Mutating an antibody Fv against a Planomonospora sigma24 family protein

The target is a DNA-directed RNA polymerase specialized sigma24 family protein from Planomonospora.

Target sequence, possibly a single domain: MTEEDEAAFDEFLAARSTALLRTAILVCGASQHDAEDLGQHALEKVYRHWDRIRHDNPEAYARRVVVNAAISPRSPGTGRGRS

Starting Fv, with each chain numbered sequentially: VH: DVQLQESGPSLVKPSQTLSLTCSVTGDSIENDDWSWIRKFPGNRLEYMGYVLGGGPVSYNPSLKSRISITRDTSKNQYYLDLNSVTTEDTATYYCANDDRDYWGQGTLVTVSA VL: DIVLTQSPATLSVTPGNSVSLSCRASQSVRSFLHWYQQKSHESPRLLIKAASTRLSGIPSRFSGSGSGTDFTLSINSVETEDFGMYFCQQYITSGKTFGGGTKLEIK

The predicted pose of the binder on its target:
């Protein structure tokens, strides 16, 4: 990831992380710890795919990741905890 | 349980398009990332590409001119089209959600005249 | 593309002995590296995620270490069911790649 990409991701993070956590709380229905874990998972996926999604609505992608992680069967090694 | 199953032809002629379907049960494909990966005779794995939740795609640059990955969320299926195949495309093709370690059983596709 | 070079290509071992498999990246992948096992006629199975996190159900004799460009999969006291192919995979960007693999076989 280039320095310019990293700066753009940091700006996205600063602008959207609170709303993403709120989404995680609403869809998770679980403890704040579980919602924070979902939020971290989603931000990691946004980071890894930044080159593909930075110009293609990264907030919508992040929300999809959160919703999917909250309602999907537990995947190996995610450590999602309880739901 | 989430299950993935590849389907399509086992034999394709050179210059034709290889078309495969992945049918997913036990989870919706809409909001997750779904990939195609192939294993060549000699045990080399190649990440071909994937469709992200919401629809954007990422393709292996070596295949970019020939590959298309699409999906139909109403059927819970996603697809691989690989154009202009040669015998070098003979491989076992897997559909997968590799982030969650979900894999199909794989389907051998032979490209032969 | 980020190239992953696995060594050795083939590793022969007597059951009960320990081995280490190497994966080296052409540029830093931080800790975004997976280790997969693939036995004959099976789909790949994820062993280690994020360089060092062993998945639930994976025997404790498997461990991963490293970050940046140099990564190691260690198998302590190899068992007969461990023979097969091992692949590293980087996923730091959307351009995911696999290493060439190491074949673990009985000596």
């Amino acid at each position: 990831m280039t320095e310019e990409d990293e700066a753009a991701f940091d700006e996205f993070l600063a602008a959207r992380s609170t709303a993403l956590l709120r989404t995680a709380i609403l869809v998770c229905g679980a403890s704040q710890h579980d919602a924070e874990d979902l939020g971290q998972h989603a931000l990691e996926k946004v980071y890894r795919h930044w080159d593909r999604i930075r110009h293609d609505n990264p907030e919508a992608y992040a929300r999809r990741v959160v919703v999917n992680a909250a309602i999907s069967p537990r995947s190996p090694g995610t450590g999602r905890g309880r739901s | 349980d989430v299950q993935l199953q590849e389907s399509g032809p086992s034999l394709v002629k050179p210059s034709q398009t290889l078309s495969l379907t992945c049918s997913v049960t036990g989870d919706s494909i809409e909001n997750d990332d779904w990939s195609w990966i192939r294993k060549f005779p000699g045990n080399r794995l190649e990440y071909m590409g994937y469709v992200l939740g919401g629809g954007p795609v990422s393709y292996n640059p070596s295949l970019k001119s020939r590959i298309s990955i699409t999906r139909d969320t109403s059927k819970n299926q996603y697809y691989l089209d690989l154009n202009s195949v040669t015998t070098e495309d003979t491989a076992t093709y897997y559909c997968a959600n590799d982030d969650r370690d979900y894999w199909g059983q794989g389907t051998l596709v032979t490209v032969s005249a | 593309d980020i190239v992953l070079t696995q060594s050795p290509a083939t590793l022969s071992v007597t059951p009960g002995n320990s081995v280490s498999l190497s994966c080296r990246a052409s540029q830093s992948v931080r800790s975004f590296l997976h280790w997969y096992q693939q036995k004959s006629h099976e789909s790949p199975r994820l062993l280690i995620k994020a360089a060092s996190t062993r998945l639930s159900g994976i025997p404790s004799r498997f461990s991963g270490s490293g970050s940046g460009t140099d990564f190691t999969l260690s198998i302590n006291s190899v068992e007969t069911e461990d023979f097969g192919m091992y692949f590293c995979q980087q996923y730091i960007t959307s351009g995911k790649t696999f290493g060439g693999g190491t074949k673990l076989e009985i000596k």

The structures and binding effects described here, however plausible, are computed predictions rather than measurements.

The first variant carries heavy E30T in CDR-H1, where the glutamate has no consistent contact with the target. The model suggests that this mutation leaves affinity lower than before, so the starting Fv remains the template, the best design so far. The threonine only grazes target R64 and N68, but the pose shifts: heavy D32 loses its hold on target N68, and heavy D27 stops packing against target P73. The cost therefore seems indirect.

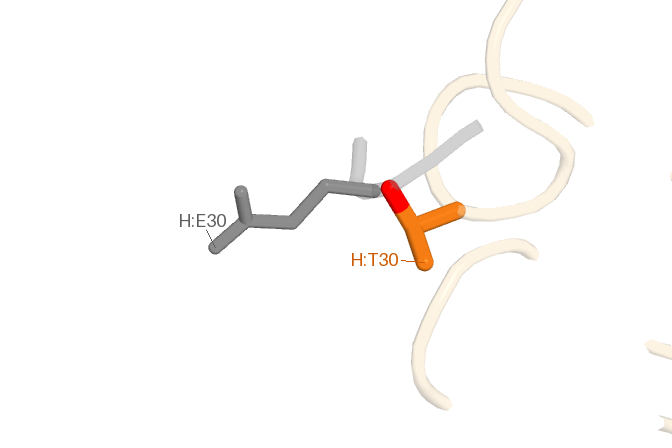
Heavy E30T, with the old side chain gray and the new one orange; target residues, blue in close-ups, are too distant to appear here. Only one of the repeated predictions is pictured each time, with dashes for its possible hydrogen bonds; the text follows the consensus of the predictions, so the two can differ.

The next variant combines heavy D27H and P56N. Heavy D27 hydrogen-bonds to target S72 and rests against P73, while heavy P56 in CDR-H2 brushes target R52 and D56. The pair is predicted to weaken affinity. The asparagine gains a hydrogen bond to target D56, but the histidine only skims target N68 and S72. Losing the aspartate's contacts may outweigh the new bond.

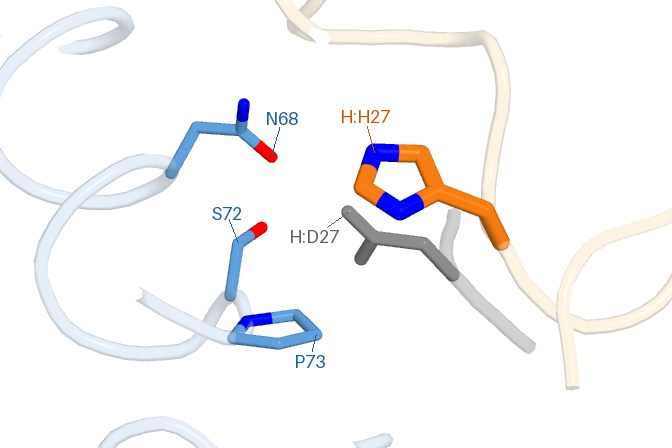
Heavy D27H beside target N68, S72 and P73.

Heavy L52K and R100S are made together. The CDR-H2 leucine lies against target H49 and Y61, and the CDR-H3 arginine hydrogen-bonds to the backbone of target P73. Compared with the template, this variant has far lower predicted affinity. No reliable pose emerges. Burying a lysine's charge where leucine met aromatic rings could be costly, but neither mutation can be blamed alone.

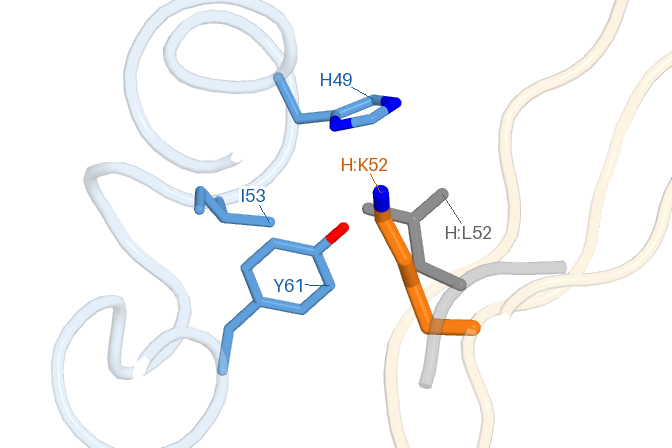
Heavy L52K laid onto the template's pose, with target H49, I53 and Y61.

In CDR-L3, light Y91W and T93R replace a tyrosine that packs against target R48 and a threonine in faint contact with target R48 and D51. Computed affinity shows a decline from the template. The tryptophan covers target R48 and H49, the arginine forms a salt bridge with target E6, and heavy D99 gains packing against target K45. These apparently useful contacts do not explain the result.

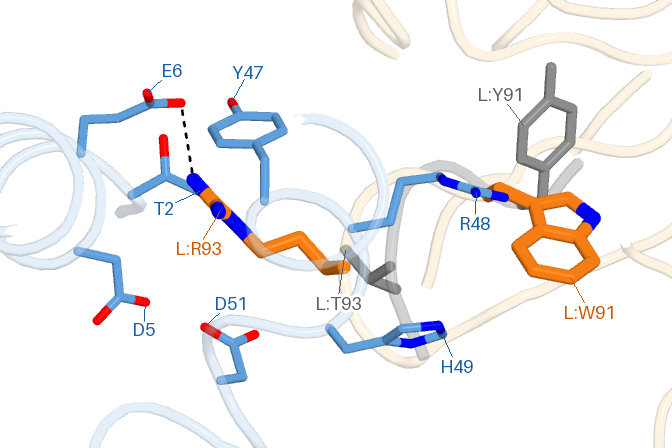
Light Y91W and T93R among target residues including E6, R48, H49 and D51.

Another variant pairs heavy N31Q with G53W. The asparagine sits against target R64 and N68, and the glycine scarcely reaches target Y61 and R64. The model suggests weaker binding than before. The glutamine hydrogen-bonds to target R64 and makes a backbone hydrogen bond with N68, while the tryptophan meets target A60 and Y61. However, the pose moves and existing packing is lost, including that of heavy L52 against target Y61 and heavy D32 against target N68. The added bulk may displace its neighbors.

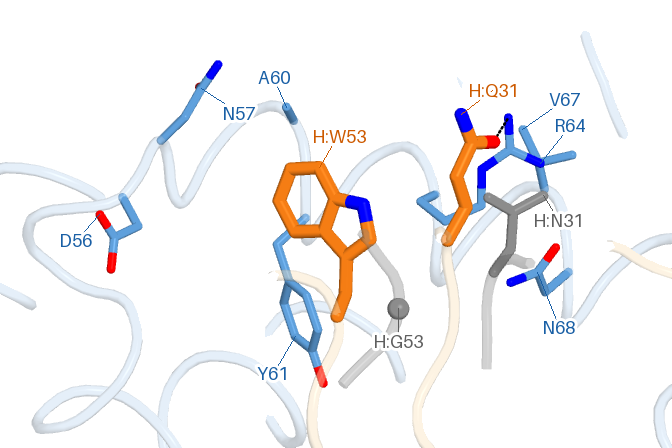
Heavy N31Q and G53W near target residues including A60, Y61, R64 and N68.

Light R30V changes a CDR-L1 arginine that both hydrogen-bonds to target Y47 and lies against it. This mutation is expected to reduce affinity. The valine finds no lasting partner, and the backbone hydrogen bond between heavy V57 and target R52 also disappears. Valine is probably too short to reach the tyrosine, and its side chain cannot donate a hydrogen bond.

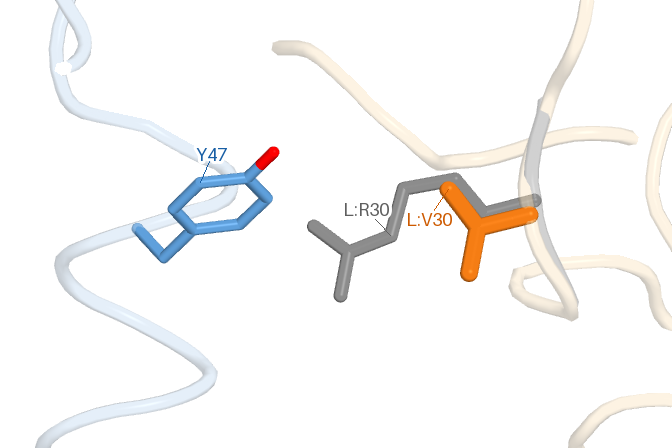
Light R30V with target Y47.

Heavy N31S replaces the asparagine that rests against target R64 and N68. The variant's modelled affinity is lower than the template's. Serine keeps the packing against target N68 but not R64, and neighboring heavy D32 loses its hydrogen bond and packing with target N68. The shorter side chain seems to support this stretch of CDR-H1 less well, despite new contacts elsewhere.

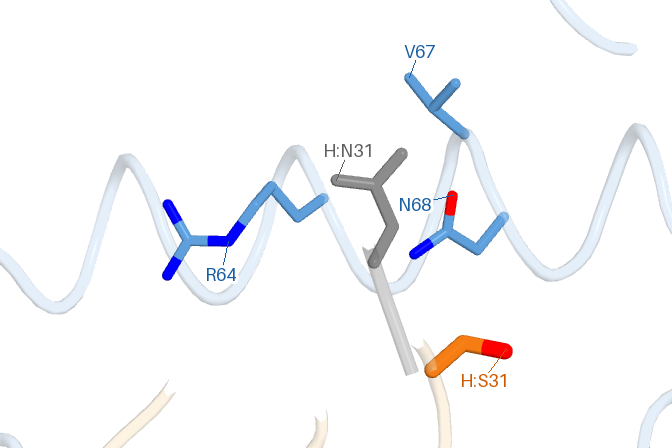
Heavy N31S with target R64, V67 and N68.

Heavy Y50H is combined with light I92F. The tyrosine hydrogen-bonds to target H49 and packs against it, whereas the isoleucine only brushes target R48. The prediction is a steep decline in affinity from the template. The complex cannot be placed with confidence, so the cause is uncertain: histidine may lack the tyrosine's reach, phenylalanine may crowd CDR-L3, or both.

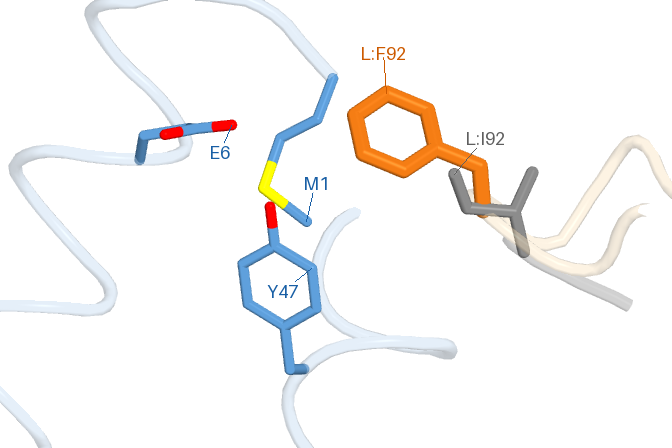
Light I92F with target M1, E6 and Y47.

Heavy D33F changes a CDR-H1 aspartate that forms a salt bridge with target K45 and both hydrogen-bonds to and packs against target Y61. The model suggests that affinity ends up far lower than before, and it gives no dependable pose. A large nonpolar ring can replace neither the charge pairing nor the hydrogen bond, so this site probably needs a small acidic residue.

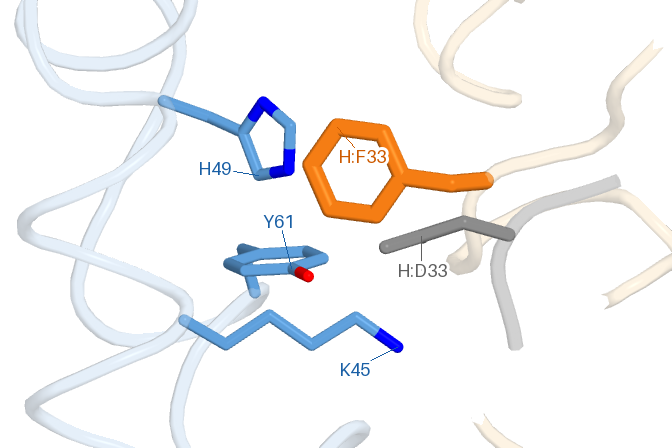
Heavy D33F with target K45, H49 and Y61.

Still on the starting template, heavy P56I is paired with light F32M. The proline has only marginal contact with target R52 and D56, while the CDR-L1 phenylalanine lies across target E44, Y47 and R48. Together the mutations are predicted to leave affinity about as it is, and the template stays. The isoleucine packs against target I53 and D56, and the methionine keeps target Y47 and R48 but loses E44. Both changes may be neutral, or they may cancel.

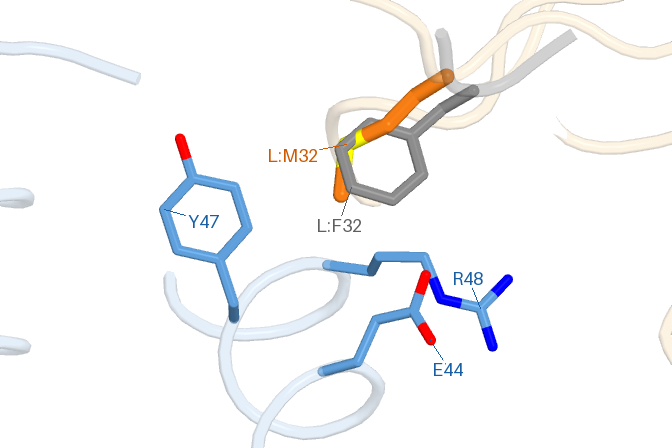
Light F32M with target E44, Y47 and R48.

Heavy P56I is then made alone, replacing the same proline at the fringe of target R52 and D56. Against the template, this variant has higher predicted affinity, and it becomes the new template. The isoleucine again settles against target I53 and D56, where its branched hydrophobic side chain probably fills space that proline left open. The comparison implies that light F32M offset this benefit in the preceding variant.

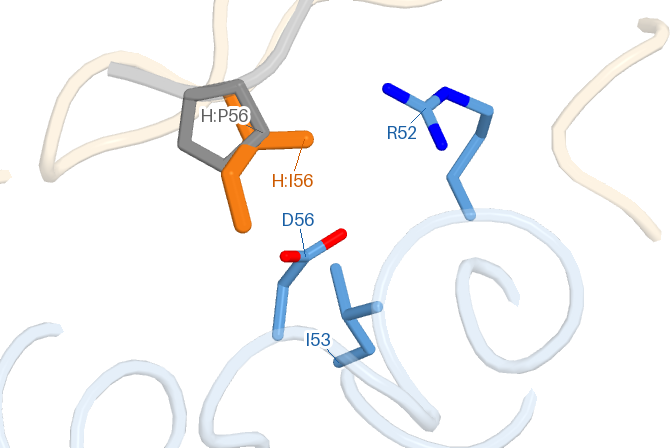
Heavy P56I with target R52, I53 and D56.

Heavy N31S is now applied to the new template, in which the asparagine still contacts target R64 and N68. Computed affinity shows a large decline. The serine packs against target N68 and hydrogen-bonds to it, but heavy D32 again loses that residue, and heavy R100 comes close to the like-charged target R80. Repulsion there may add to the cost of shortening the asparagine.

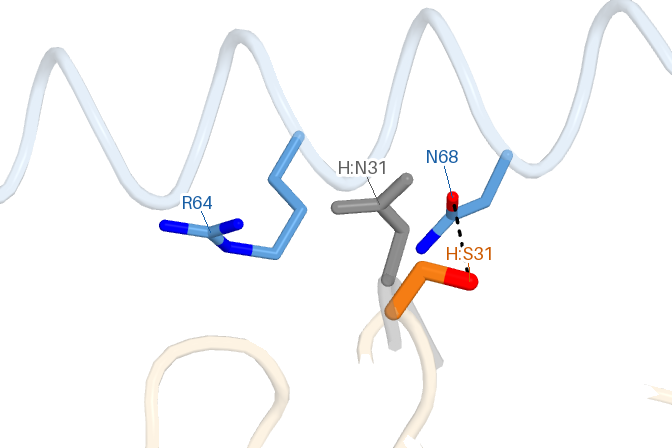
Heavy N31S in the heavy P56I background, with target R64 and N68.

The next variant carries heavy V57T and R100F. In the template, the valine hardly meets target R52, while the arginine makes backbone-mediated hydrogen bonds with target P73 and S75. The model suggests that the pair leaves affinity higher than before, and both mutations join the template. The threonine makes a backbone hydrogen bond with target R52, and the phenylalanine only grazes target R48.

The pose also changes. Heavy E30 and G53 gain backbone hydrogen bonds with target N68 and R64, respectively, and heavy N31 trades target R64 for S72. Heavy D32 gives up target N68, so that contact is not essential in every pose. The benefit may come from this reseating of the loops, and neither mutation can take sole credit.

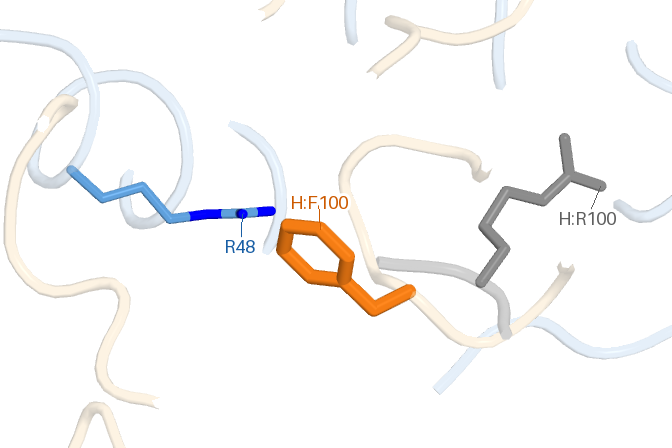
Heavy R100F near target R48, with the previous binder laid onto the new pose.

Light Y91H and T93I replace the tyrosine lying against target R48 and the threonine that lightly touches target M1, R48 and D51. These mutations are predicted to weaken affinity. The isoleucine nestles among target D5, E6, Y47, W50 and D51, but the histidine only skims target Y47 and R48. Light S94 loses a hydrogen bond to target D51, and heavy I56 and N31 lose packing with target I53 and S72, respectively. The new packing apparently fails to repay these losses.

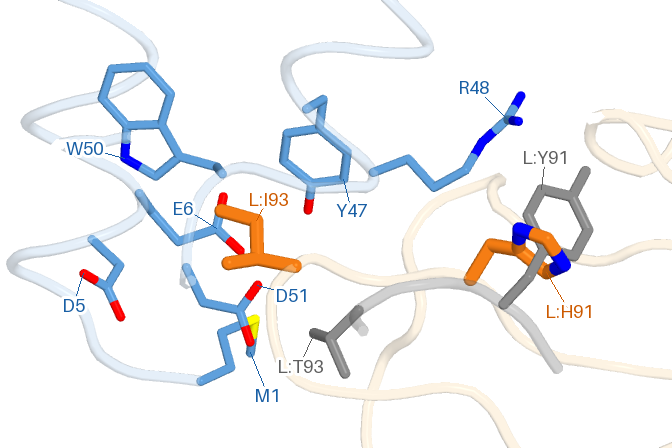
Light Y91H and T93I among target residues including E6, Y47, R48, W50 and D51.

Heavy G53P changes the CDR-H2 glycine that now makes a backbone hydrogen bond with target R64. Relative to the template, the variant's expected affinity is lower. Proline keeps that bond and adds packing against the arginine, yet CDR-H3 loses the hydrogen bonds from heavy D98 to target H49 and from heavy D99 to target H41. Since the variant with tryptophan here also fared worse, glycine's small size or backbone freedom may matter.

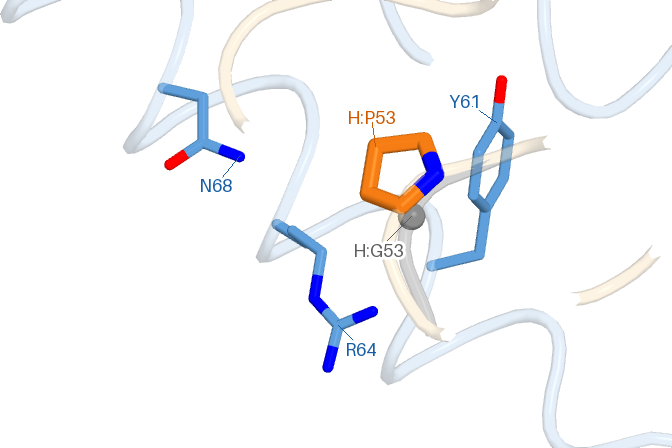
Heavy G53P with target Y61, R64 and N68.

Heavy D99L replaces a CDR-H3 aspartate that hydrogen-bonds to target H41 and forms salt bridges with target R48 and R82. Modelled affinity falls far below the template's. The leucine lies against target R48 and R80 but makes none of those polar interactions, and heavy D98 loses its backbone hydrogen bond with target R48. Hydrophobic packing seems a poor substitute for negative charge among these arginines.

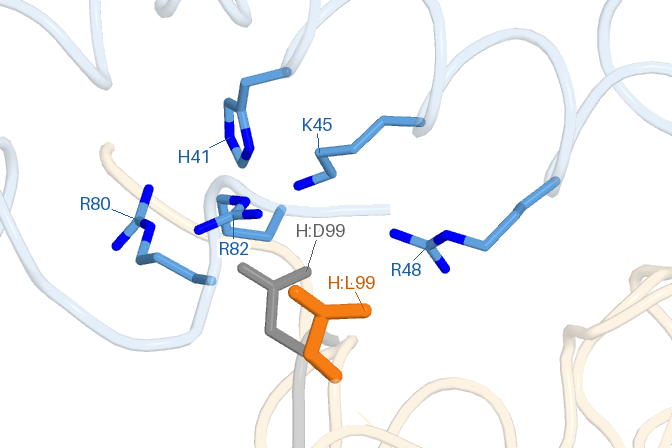
Heavy D99L with target H41, K45, R48, R80 and R82.

The best design overall carries heavy P56I, V57T and R100F. It is predicted to bind far better than the starting Fv, and its interface is modelled with confidence.

Final sequence: VH: DVQLQESGPSLVKPSQTLSLTCSVTGDSIENDDWSWIRKFPGNRLEYMGYVLGGGITSYNPSLKSRISITRDTSKNQYYLDLNSVTTEDTATYYCANDDFDYWGQGTLVTVSA VL: DIVLTQSPATLSVTPGNSVSLSCRASQSVRSFLHWYQQKSHESPRLLIKAASTRLSGIPSRFSGSGSGTDFTLSINSVETEDFGMYFCQQYITSGKTFGGGTKLEIK

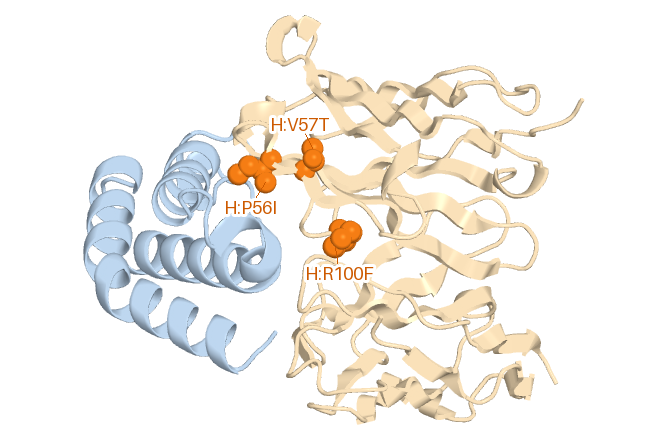
The final complex, with the target pale blue, the binder pale orange and the side chains that differ from the start as orange spheres.

The predictions favor a binder that meets this target's basic surface with acidic side chains. Heavy D33 pairs with target K45, and heavy D99 with target R48 and R82; a hydrophobic replacement at either position sharply lowers predicted affinity. Heavy D98 also bridges to target K45 and R48, and heavy D27 and D32 to target R74, though none of these aspartates is mutated alone.

Around those charges, the predictions favor hydrophobic and aromatic packing. The clearest case is isoleucine at heavy 56, against target R52 and I53. Target Y47 appears to suit a long hydrogen-bond donor at light 30 and a phenylalanine at light 32. Paired mutations give less direct support for keeping heavy Y50 against target H49, heavy L52 against target H49 and Y61, and light Y91 against target R48. Heavy T57 and F100 are favored as a pair, alongside the original glutamate at heavy 30, asparagine at heavy 31 and glycine at heavy 53.

The predictions argue against removing the central aspartates, resizing heavy N31, or adding bulk at heavy 53, and none of the CDR-L3 changes tried helps. A mutation that gains contacts of its own can cost others across the interface, so it should be judged by what the whole binder keeps.